Fitting a Nanobody to a Helical Site on a BetR Domain Protein

The site on this BetR domain protein from Bacillota posed a problem of mixed chemistry. Its helices displayed hydrophobic side chains right beside acidic ones, so a binder had to cover an oily surface while leaving nearby carboxylates with water or a polar partner.

The target sequence was: MDSQALKVELLTKRKKAGDISDALGISKSAFYRKLKGETAFTQVEIVKIREILGITNERMIEIFFNEEVS

The starting design was a nanobody of 122 residues: QVQLQESGGGSVQAGGSLTLSCAASGYTEGIVRRGWFRQAPGKENEGVAAIYTYSGRTTYADSVKGRFTISRDNAKDTVYLRMNSLKPEDTAIYYCASLTFYTENIVILRYWGQGTQVTVSS

In silico complex, binder last:
């Protein structure tokens, strides 16, 4: 998962961590661990973040499935 | 379901060229990214190149940049890997892969081809 790209999307779309964690049904601290890459987002969480941020399916794959080719 | 079929593998001398093809069938409208992976004997599976379906943006492993080019023909649901300046180190089984998104089931699935052998001799 590309943490920097996800942080940029949050900032660009003016979403706070609380907005995302509430929508995912997790704590802010759980969200920050996932954002740091310490724990993984589930597929349901990934698709929900795509909806909240209004990003394309390609952008979602770019962020959450990055570096499989590096 | 997505089915992927590779072709174009074979043996060449170092410095030679090969082009691999990967035809997709089935639920191809759900494919968001297509790519090539390779596995040499005794080594881990390595991502080689990828192309995004809508933007056409490409990515490459550092080991192949400048030598390999991924491209697509959307009318044929086919991606290509043109491999130039081949080295013995490029010897591997090459696998085509896709990442496919199913909006109704909210699931992202990977699909793999059967693999095609590329052998580069000195």
């Amino acid at each position: 998962m590309d943490s920097q790209a996800l942080k940029v999307e949050l900032l660009t779309k003016r979403k706070k961590a609380g907005d995302i964690s509430d929508a995912l049904g997790i704590s802010k601290s759980a969200f920050y661990r996932k954002l740091k890459g310490e724990t993984a987002f589930t597929q349901v969480e990934i698709v929900k973040i795509r909806e909240i941020l209004g990003i394309t399916n390609e952008r979602m794959i770019e962020i959450f499935f990055n570096e499989e080719v590096s | 379901q997505v089915q992927l079929q590779e072709s174009g593998g074979g043996s060449v001398q170092a410095g030679g060229s090969l082009t691999l093809s990967c035809a997709a069938s089935g639920y191809t409208e759900g494919i968001v990214r297509r790519g090539w992976f390779r596995q040499a004997p005794g080594k881990e599976n390595e991502g080689v190149a990828a192309i995004y379906t809508y933007s056409g943006r490409t990515t490459y492993a550092d080991s192949v940049k400048g030598r390999f080019t991924i491209s697509r023909d959307n009318a044929k649901d086919t991606v290509y890997l043109r491999m130039n300046s081949l080295k013995p180190e490029d010897t591997a089984i090459y696998y085509c892969a896709s990442l496919t998104f199913y909006t109704e089931n909210i699931v992202i699935l990977r699909y793999w081809g059967q693999g095609t052998q590329v052998t580069v001799s000195s």

Numbering runs sequentially along each chain and follows no antibody scheme. All structures here were predicted, and every effect on binding was a model's judgment of the interface, never a measurement. Each candidate carried one mutation and was compared with the baseline, the best design up to that point.

The first candidate was R33M. In CDR1 of the binder, Arg33 lay against the target's Ile61, hydrogen-bonded to the backbone of Phe65 and formed a salt bridge with Glu68. Computed binding fell sharply, and the model found no reliable pose. Methionine keeps a long, flexible chain but lacks the guanidinium group, suggesting that the polar interactions mattered.

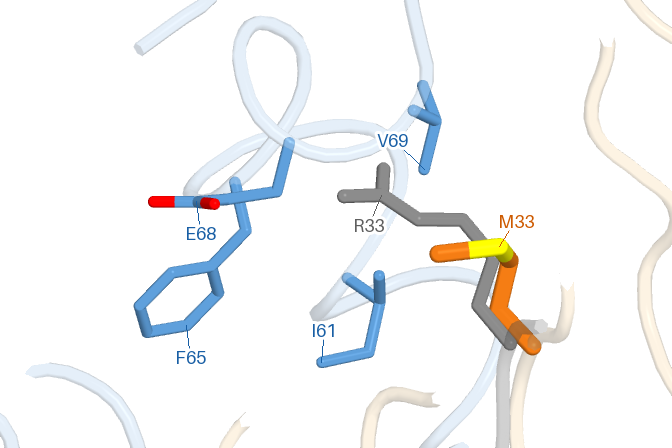
R33M is shown near Ile61, Phe65 and Glu68, with the old side chain gray, the new one orange and the target's residues blue. The close-ups each come from a single predicted structure, whose polar contacts are dashed; the text follows the consensus of the predictions, so the two can differ.

I108K altered CDR3, where Ile108 rested on the target's Met60, Ile61 and Phe65 and made a backbone hydrogen bond to Gln43. The calculation strongly disfavored it and left its placement uncertain. Burying a charge among those nonpolar side chains was probably costly.

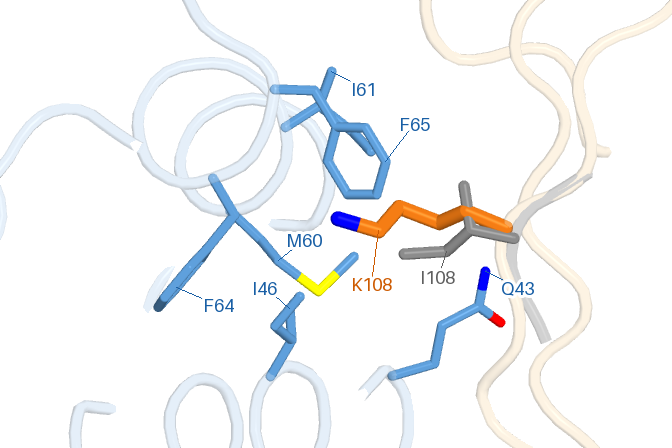
I108K, laid onto the earlier pose, is shown with target residues including Met60, Ile61 and Phe65.

R33H put an imidazole in place of the arginine that reached the target's Ile61, Phe65 and Glu68. By the model, this candidate was less likely to bind, and no dependable pose emerged. Histidine can donate hydrogen bonds, perhaps explaining why it cost less than methionine, but it is shorter than arginine and mostly neutral.

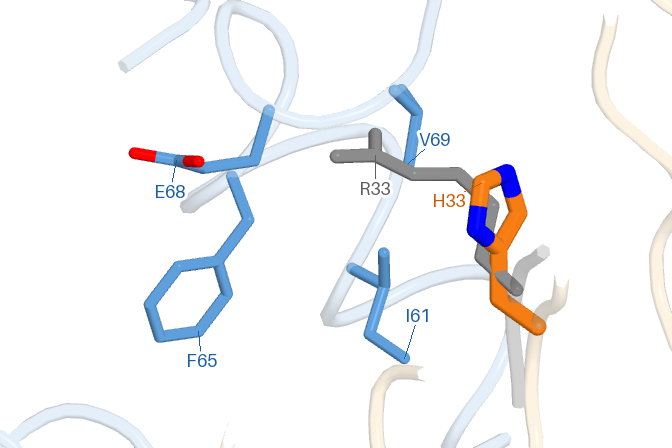
R33H is shown with the target's Ile61, Phe65 and Glu68.

I108A reduced the side chain facing the target's Met60, Ile61 and Phe65 to a methyl group. Computed binding dropped steeply, with no settled arrangement of the chains. Alanine presumably left too much of the hydrophobic patch uncovered.

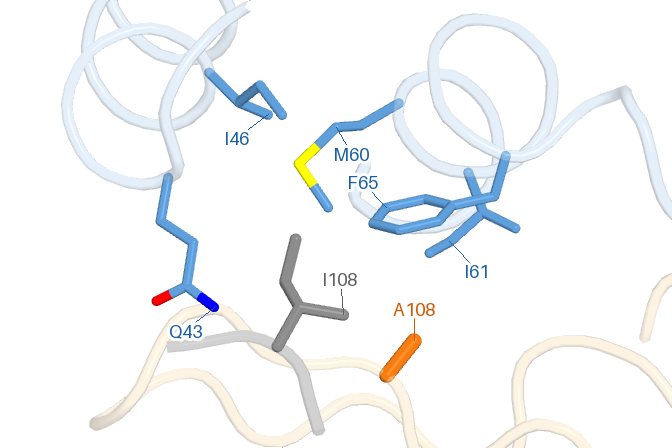
I108A is shown with the target's Gln43, Met60, Ile61 and Phe65.

I108L offered the same patch an isomer of isoleucine. The calculation disfavored it and could not place it with confidence. Size and hydrophobicity were preserved, so the position of the branch seemed to matter.

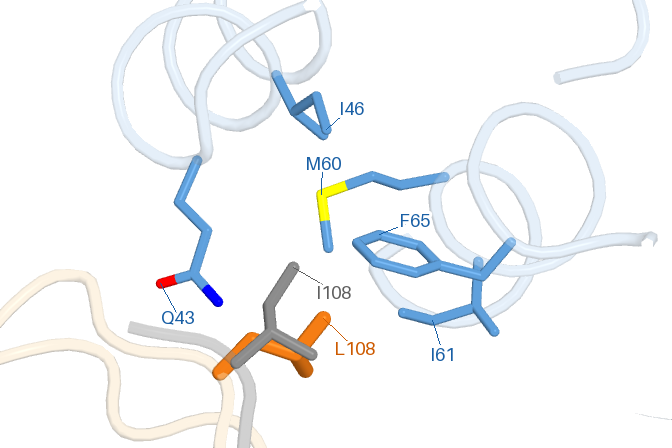
I108L is shown near Met60, Ile61 and Phe65 of the target.

In I108F, an aromatic ring replaced the isoleucine lying on the target's Met60, Ile61 and Phe65. Computed binding went down, and the pose was unresolved. A broad, flat ring may have matched this surface less well than a compact branched chain.

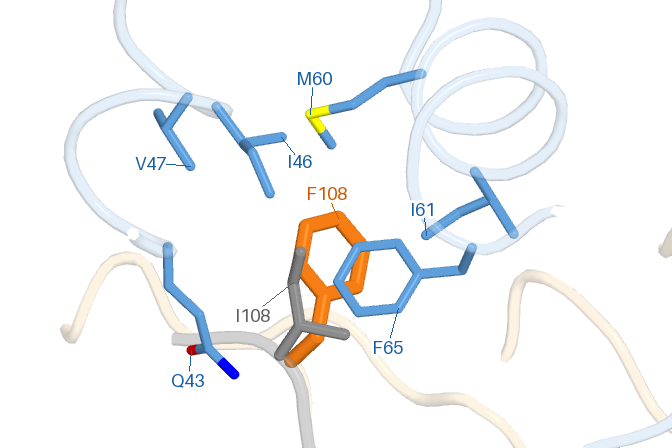
I108F is shown with target residues including Val47, Met60, Ile61 and Phe65.

I108P changed both the side chain on that patch and the backbone that bonded to the target's Gln43. The model judged it less likely to bind and gave no trustworthy pose. Proline restricts the backbone, though its ring retains some nonpolar bulk, which might explain a smaller loss than with alanine or lysine.

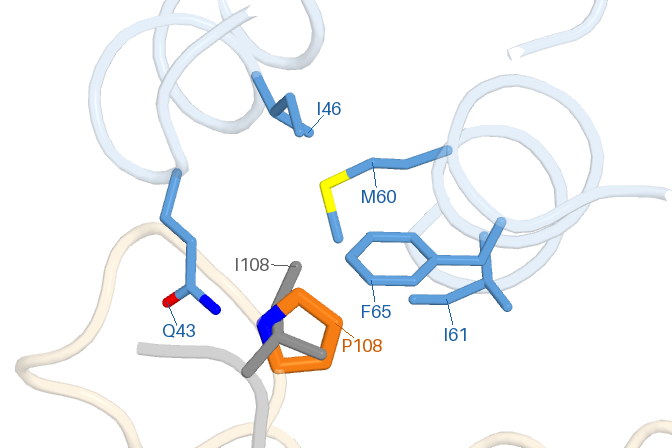
I108P, laid onto the earlier pose, is shown with the target's Gln43, Met60, Ile61 and Phe65.

R110Q concerned another CDR3 residue, Arg110, which formed a salt bridge with the target's Glu68. The candidate was disfavored by the calculation, and its docking remained unclear. Glutamine gave up the ion pair and apparently supplied too little in return.

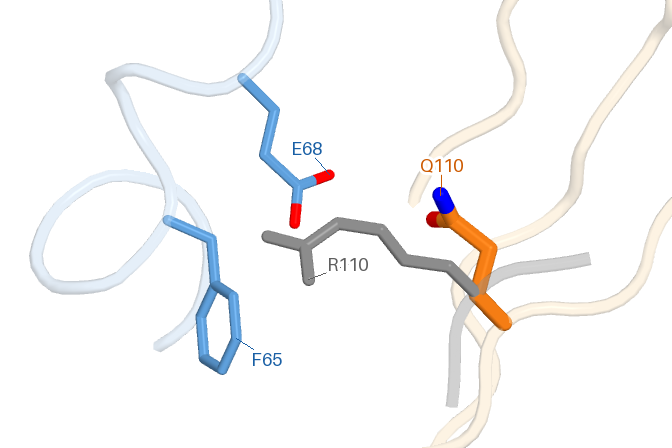
R110Q is shown with the target's Phe65 and Glu68.

A50D introduced a carboxylate in CDR2, where Ala50 touched the target's Val69. Computed binding declined, without a convincing pose. An acid would be expected to sit poorly against valine, especially on a stretch of target already rich in glutamates.

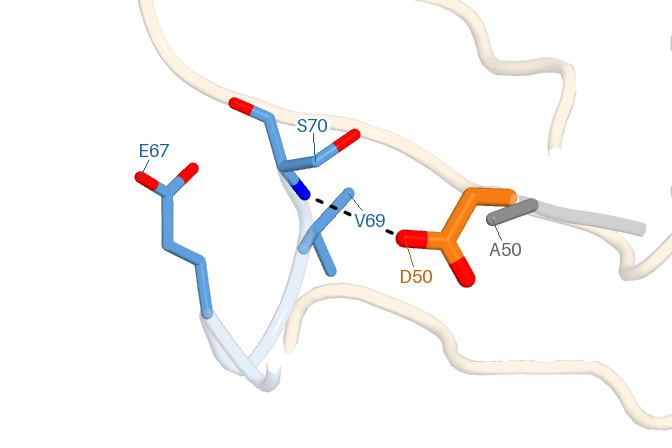
A50D is shown with the target's Glu67, Val69 and Ser70.

R110S exchanged the arginine paired with the target's Glu68 for a small hydroxyl side chain. By the model it was less likely to bind, and no firm pose was found. Serine was probably too short to replace the lost interaction.

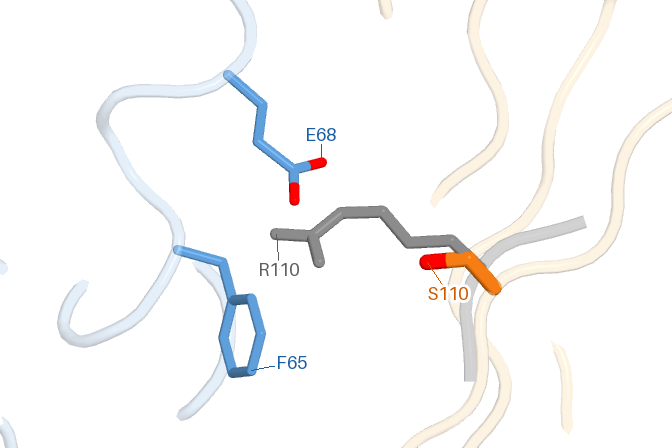
R110S is shown beside Phe65 and Glu68 of the target.

I106G removed the side chain of Ile106 in CDR3, which leaned on the target's Val47. Computed binding went up, and this candidate became the baseline. Gly106 only grazed Val47, while the binder's Phe101 gained contact with the target's Arg50 and the binder's Arg57 stopped packing against Glu62. Less bulk or a more flexible loop may have let Phe101 settle more fully.

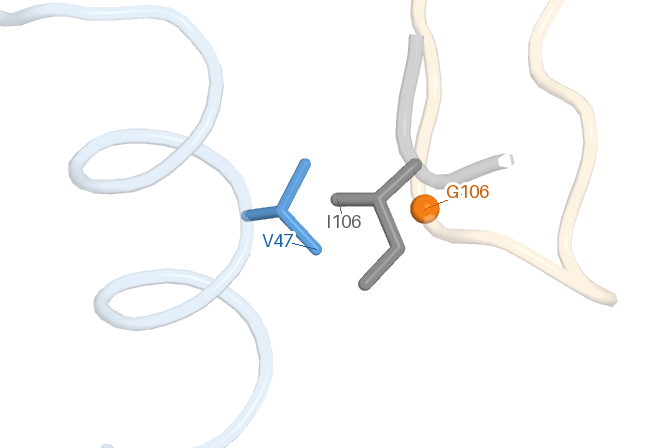
I106G is shown with the target's Val47.

On that baseline came S55P. Ser55 in CDR2 hydrogen-bonded to the target's Glu58 through both backbone and side chain. The calculation heavily disfavored the mutation and produced no credible pose. Proline has neither a hydroxyl nor an amide hydrogen, so it likely deprived the carboxylate of donors and may also have bent the loop.

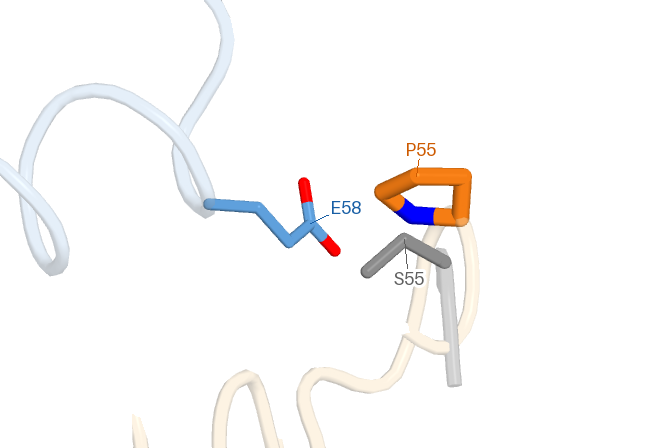
S55P is shown with the target's Glu58.

Y52H placed a smaller ring in CDR2, where Tyr52 lay along the target's Glu58 and Glu62. The model rated it much less likely to bind and could not locate it reliably. Tyrosine's larger face probably covered the carbon portions of these glutamates better.

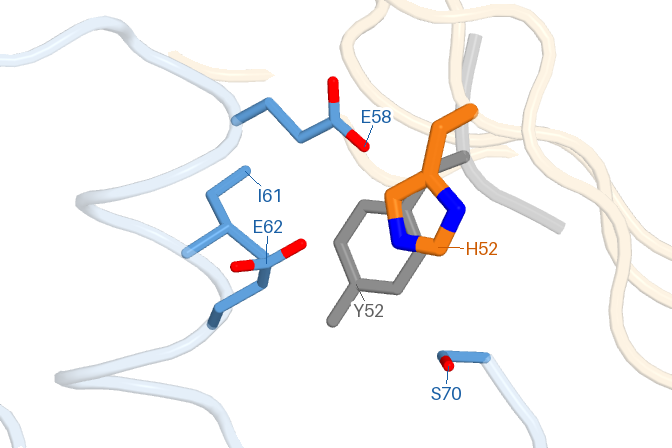
Y52H is shown with the target's Glu58, Ile61 and Glu62.

L109K changed Leu109, a CDR3 residue with no persistent contact with the target. The calculation favored it, making I106G/L109K the baseline. Lys109 made no lasting contact either, and the binder's Ala50 lost touch with Val69, so the contacts did not explain the gain. Lysine may have suited an exposed position or the target's nearby negative charge.

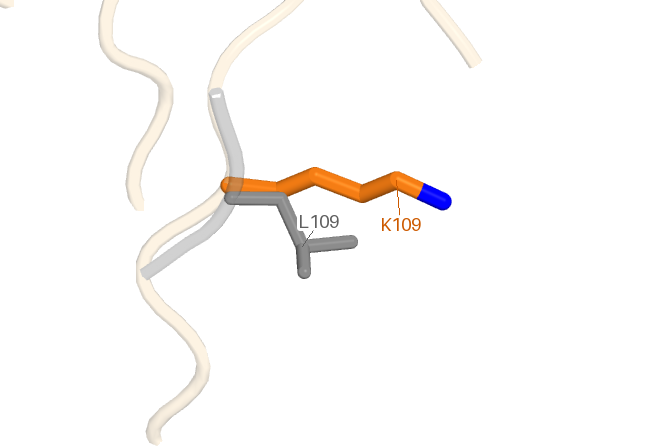
L109K is shown with no target residue close enough to draw.

R110H put histidine in place of the arginine that made a salt bridge with the target's Glu68. By the model, this candidate was more likely to bind, and I106G/L109K/R110H became the baseline. His110 hydrogen-bonded to Glu68 and lay against both it and Phe65, while the binder's Ala50 regained Val69. A ring combining packing with polarity apparently offered what glutamine and serine had not, although those were tested on the starting design.

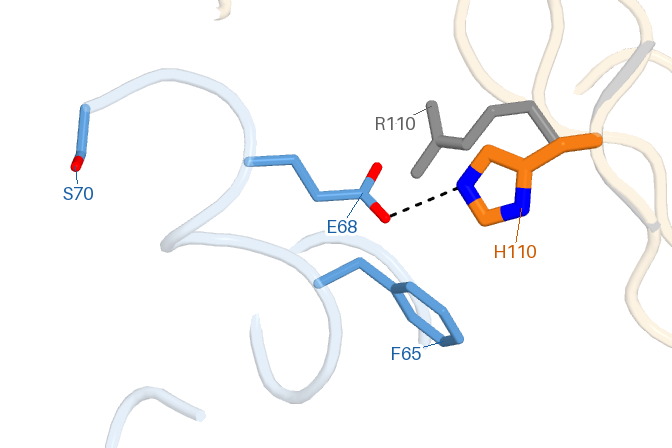
R110H is shown with the target's Phe65, Glu68 and Ser70.

F101Q substituted an amide for Phe101 in CDR3, whose ring sat among the target's Val47, Arg50, Asn57 and Met60. Computed binding plunged, and the pose became uncertain. Glutamine presumably could not reproduce the broad nonpolar contact.

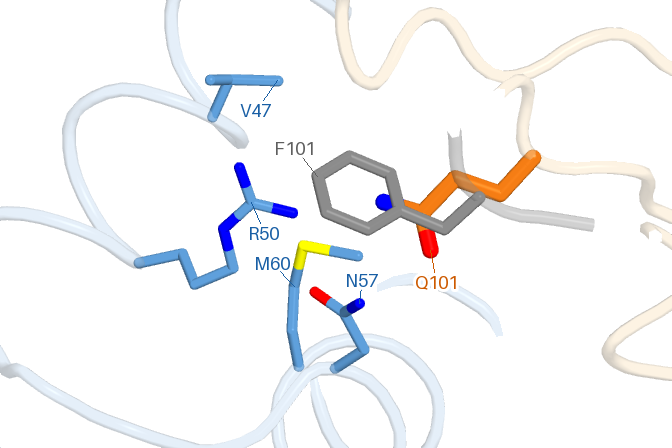
F101Q is shown with the target's Val47, Arg50, Asn57 and Met60.

F101P offered those same target residues proline's small ring in place of phenylalanine. It was strongly disfavored, and the model settled on no pose. Lost reach was a likely cause, possibly compounded by backbone strain.

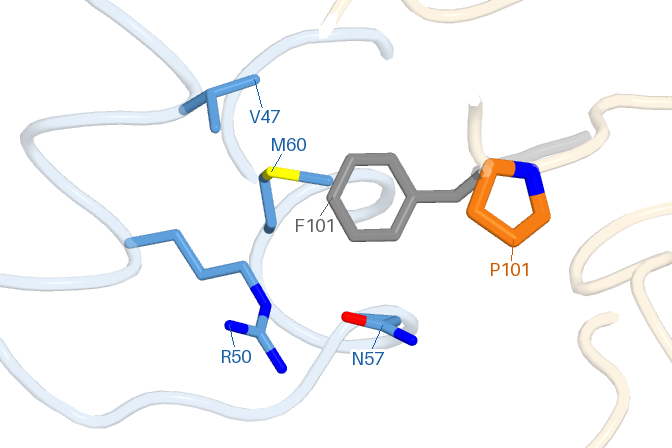
F101P, laid onto the earlier pose, is shown with the target's Val47, Arg50, Asn57 and Met60.

F101V kept a hydrophobic side chain where Phe101 met the target's Val47, Arg50, Asn57 and Met60. The model found it far less likely to bind, again without a secure pose. Together, these substitutions suggested that the position needed size, and perhaps aromaticity, as well as hydrophobicity.

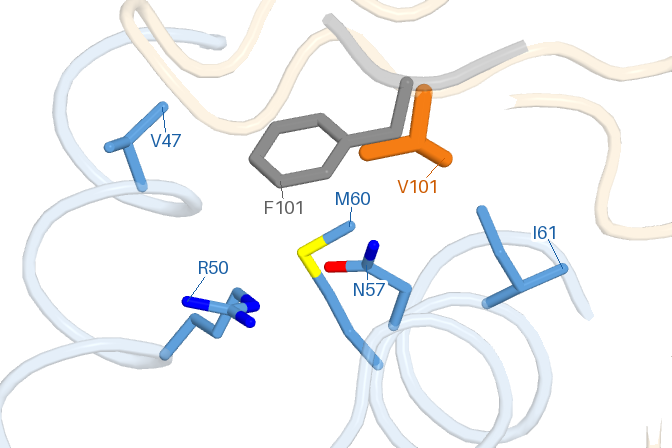
F101V is shown with target residues including Val47, Arg50, Asn57 and Met60.

V32A shortened Val32 in CDR1, which touched the target's Asn57, Glu58 and Ile61. Computed binding went down by a wide margin. Ala32 reached only Ile61, and the binder's Ile108 lost its own contact with that residue. Valine's branches seemed to support the packing of both loops.

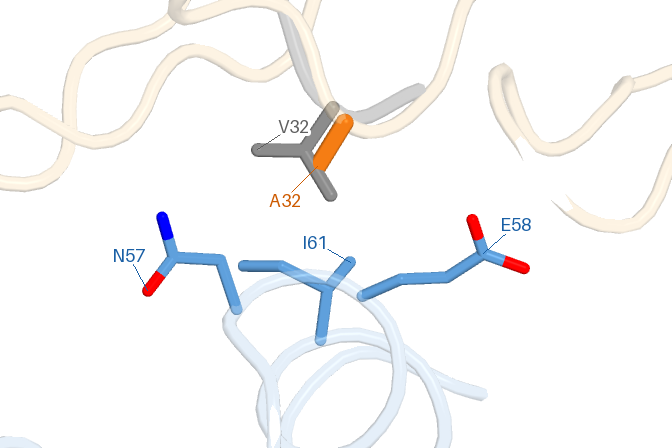
V32A is shown with the target's Asn57, Glu58 and Ile61.

The best design overall was I106G/L109K/R110H. The calculation favored it greatly over the start, although its predicted interface was only moderately confident.

Its sequence was: QVQLQESGGGSVQAGGSLTLSCAASGYTEGIVRRGWFRQAPGKENEGVAAIYTYSGRTTYADSVKGRFTISRDNAKDTVYLRMNSLKPEDTAIYYCASLTFYTENGVIKHYWGQGTQVTVSS

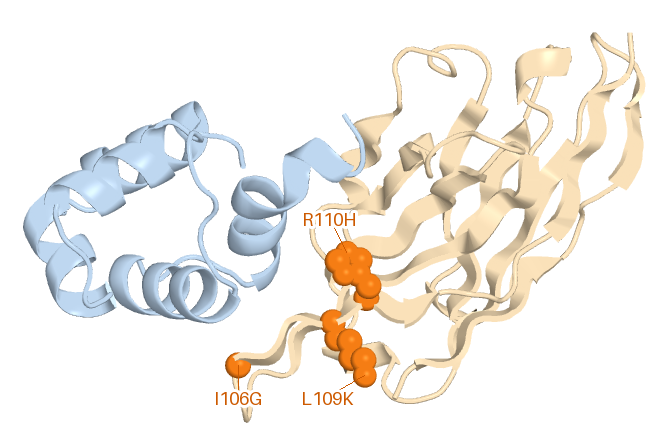
The final complex is shown with the target pale blue, the binder pale orange and the side chains that differ from the start as orange spheres.

The predictions favored a closely fitted hydrophobic center. The binder's Ile108 covered the target's Met60, Ile61 and Phe65, the large ring of Phe101 spanned Val47, Arg50, Asn57 and Met60, and branched Val32 met Asn57, Glu58 and Ile61. Around that center, the target's acids were best matched by Ser55 as a hydrogen-bond donor to Glu58, Tyr52 lying along Glu58 and Glu62, and Arg33 and His110 at Glu68 and Phe65. Away from the closest contacts, the model preferred glycine at binder position 106 and lysine at 109.

The changes to avoid, by these predictions, were shrinking the binder's side chains at 32, 52 or 101, reshaping or charging Ile108, replacing Arg33, and introducing aspartate at 50, proline at 55, or glutamine or serine at 110.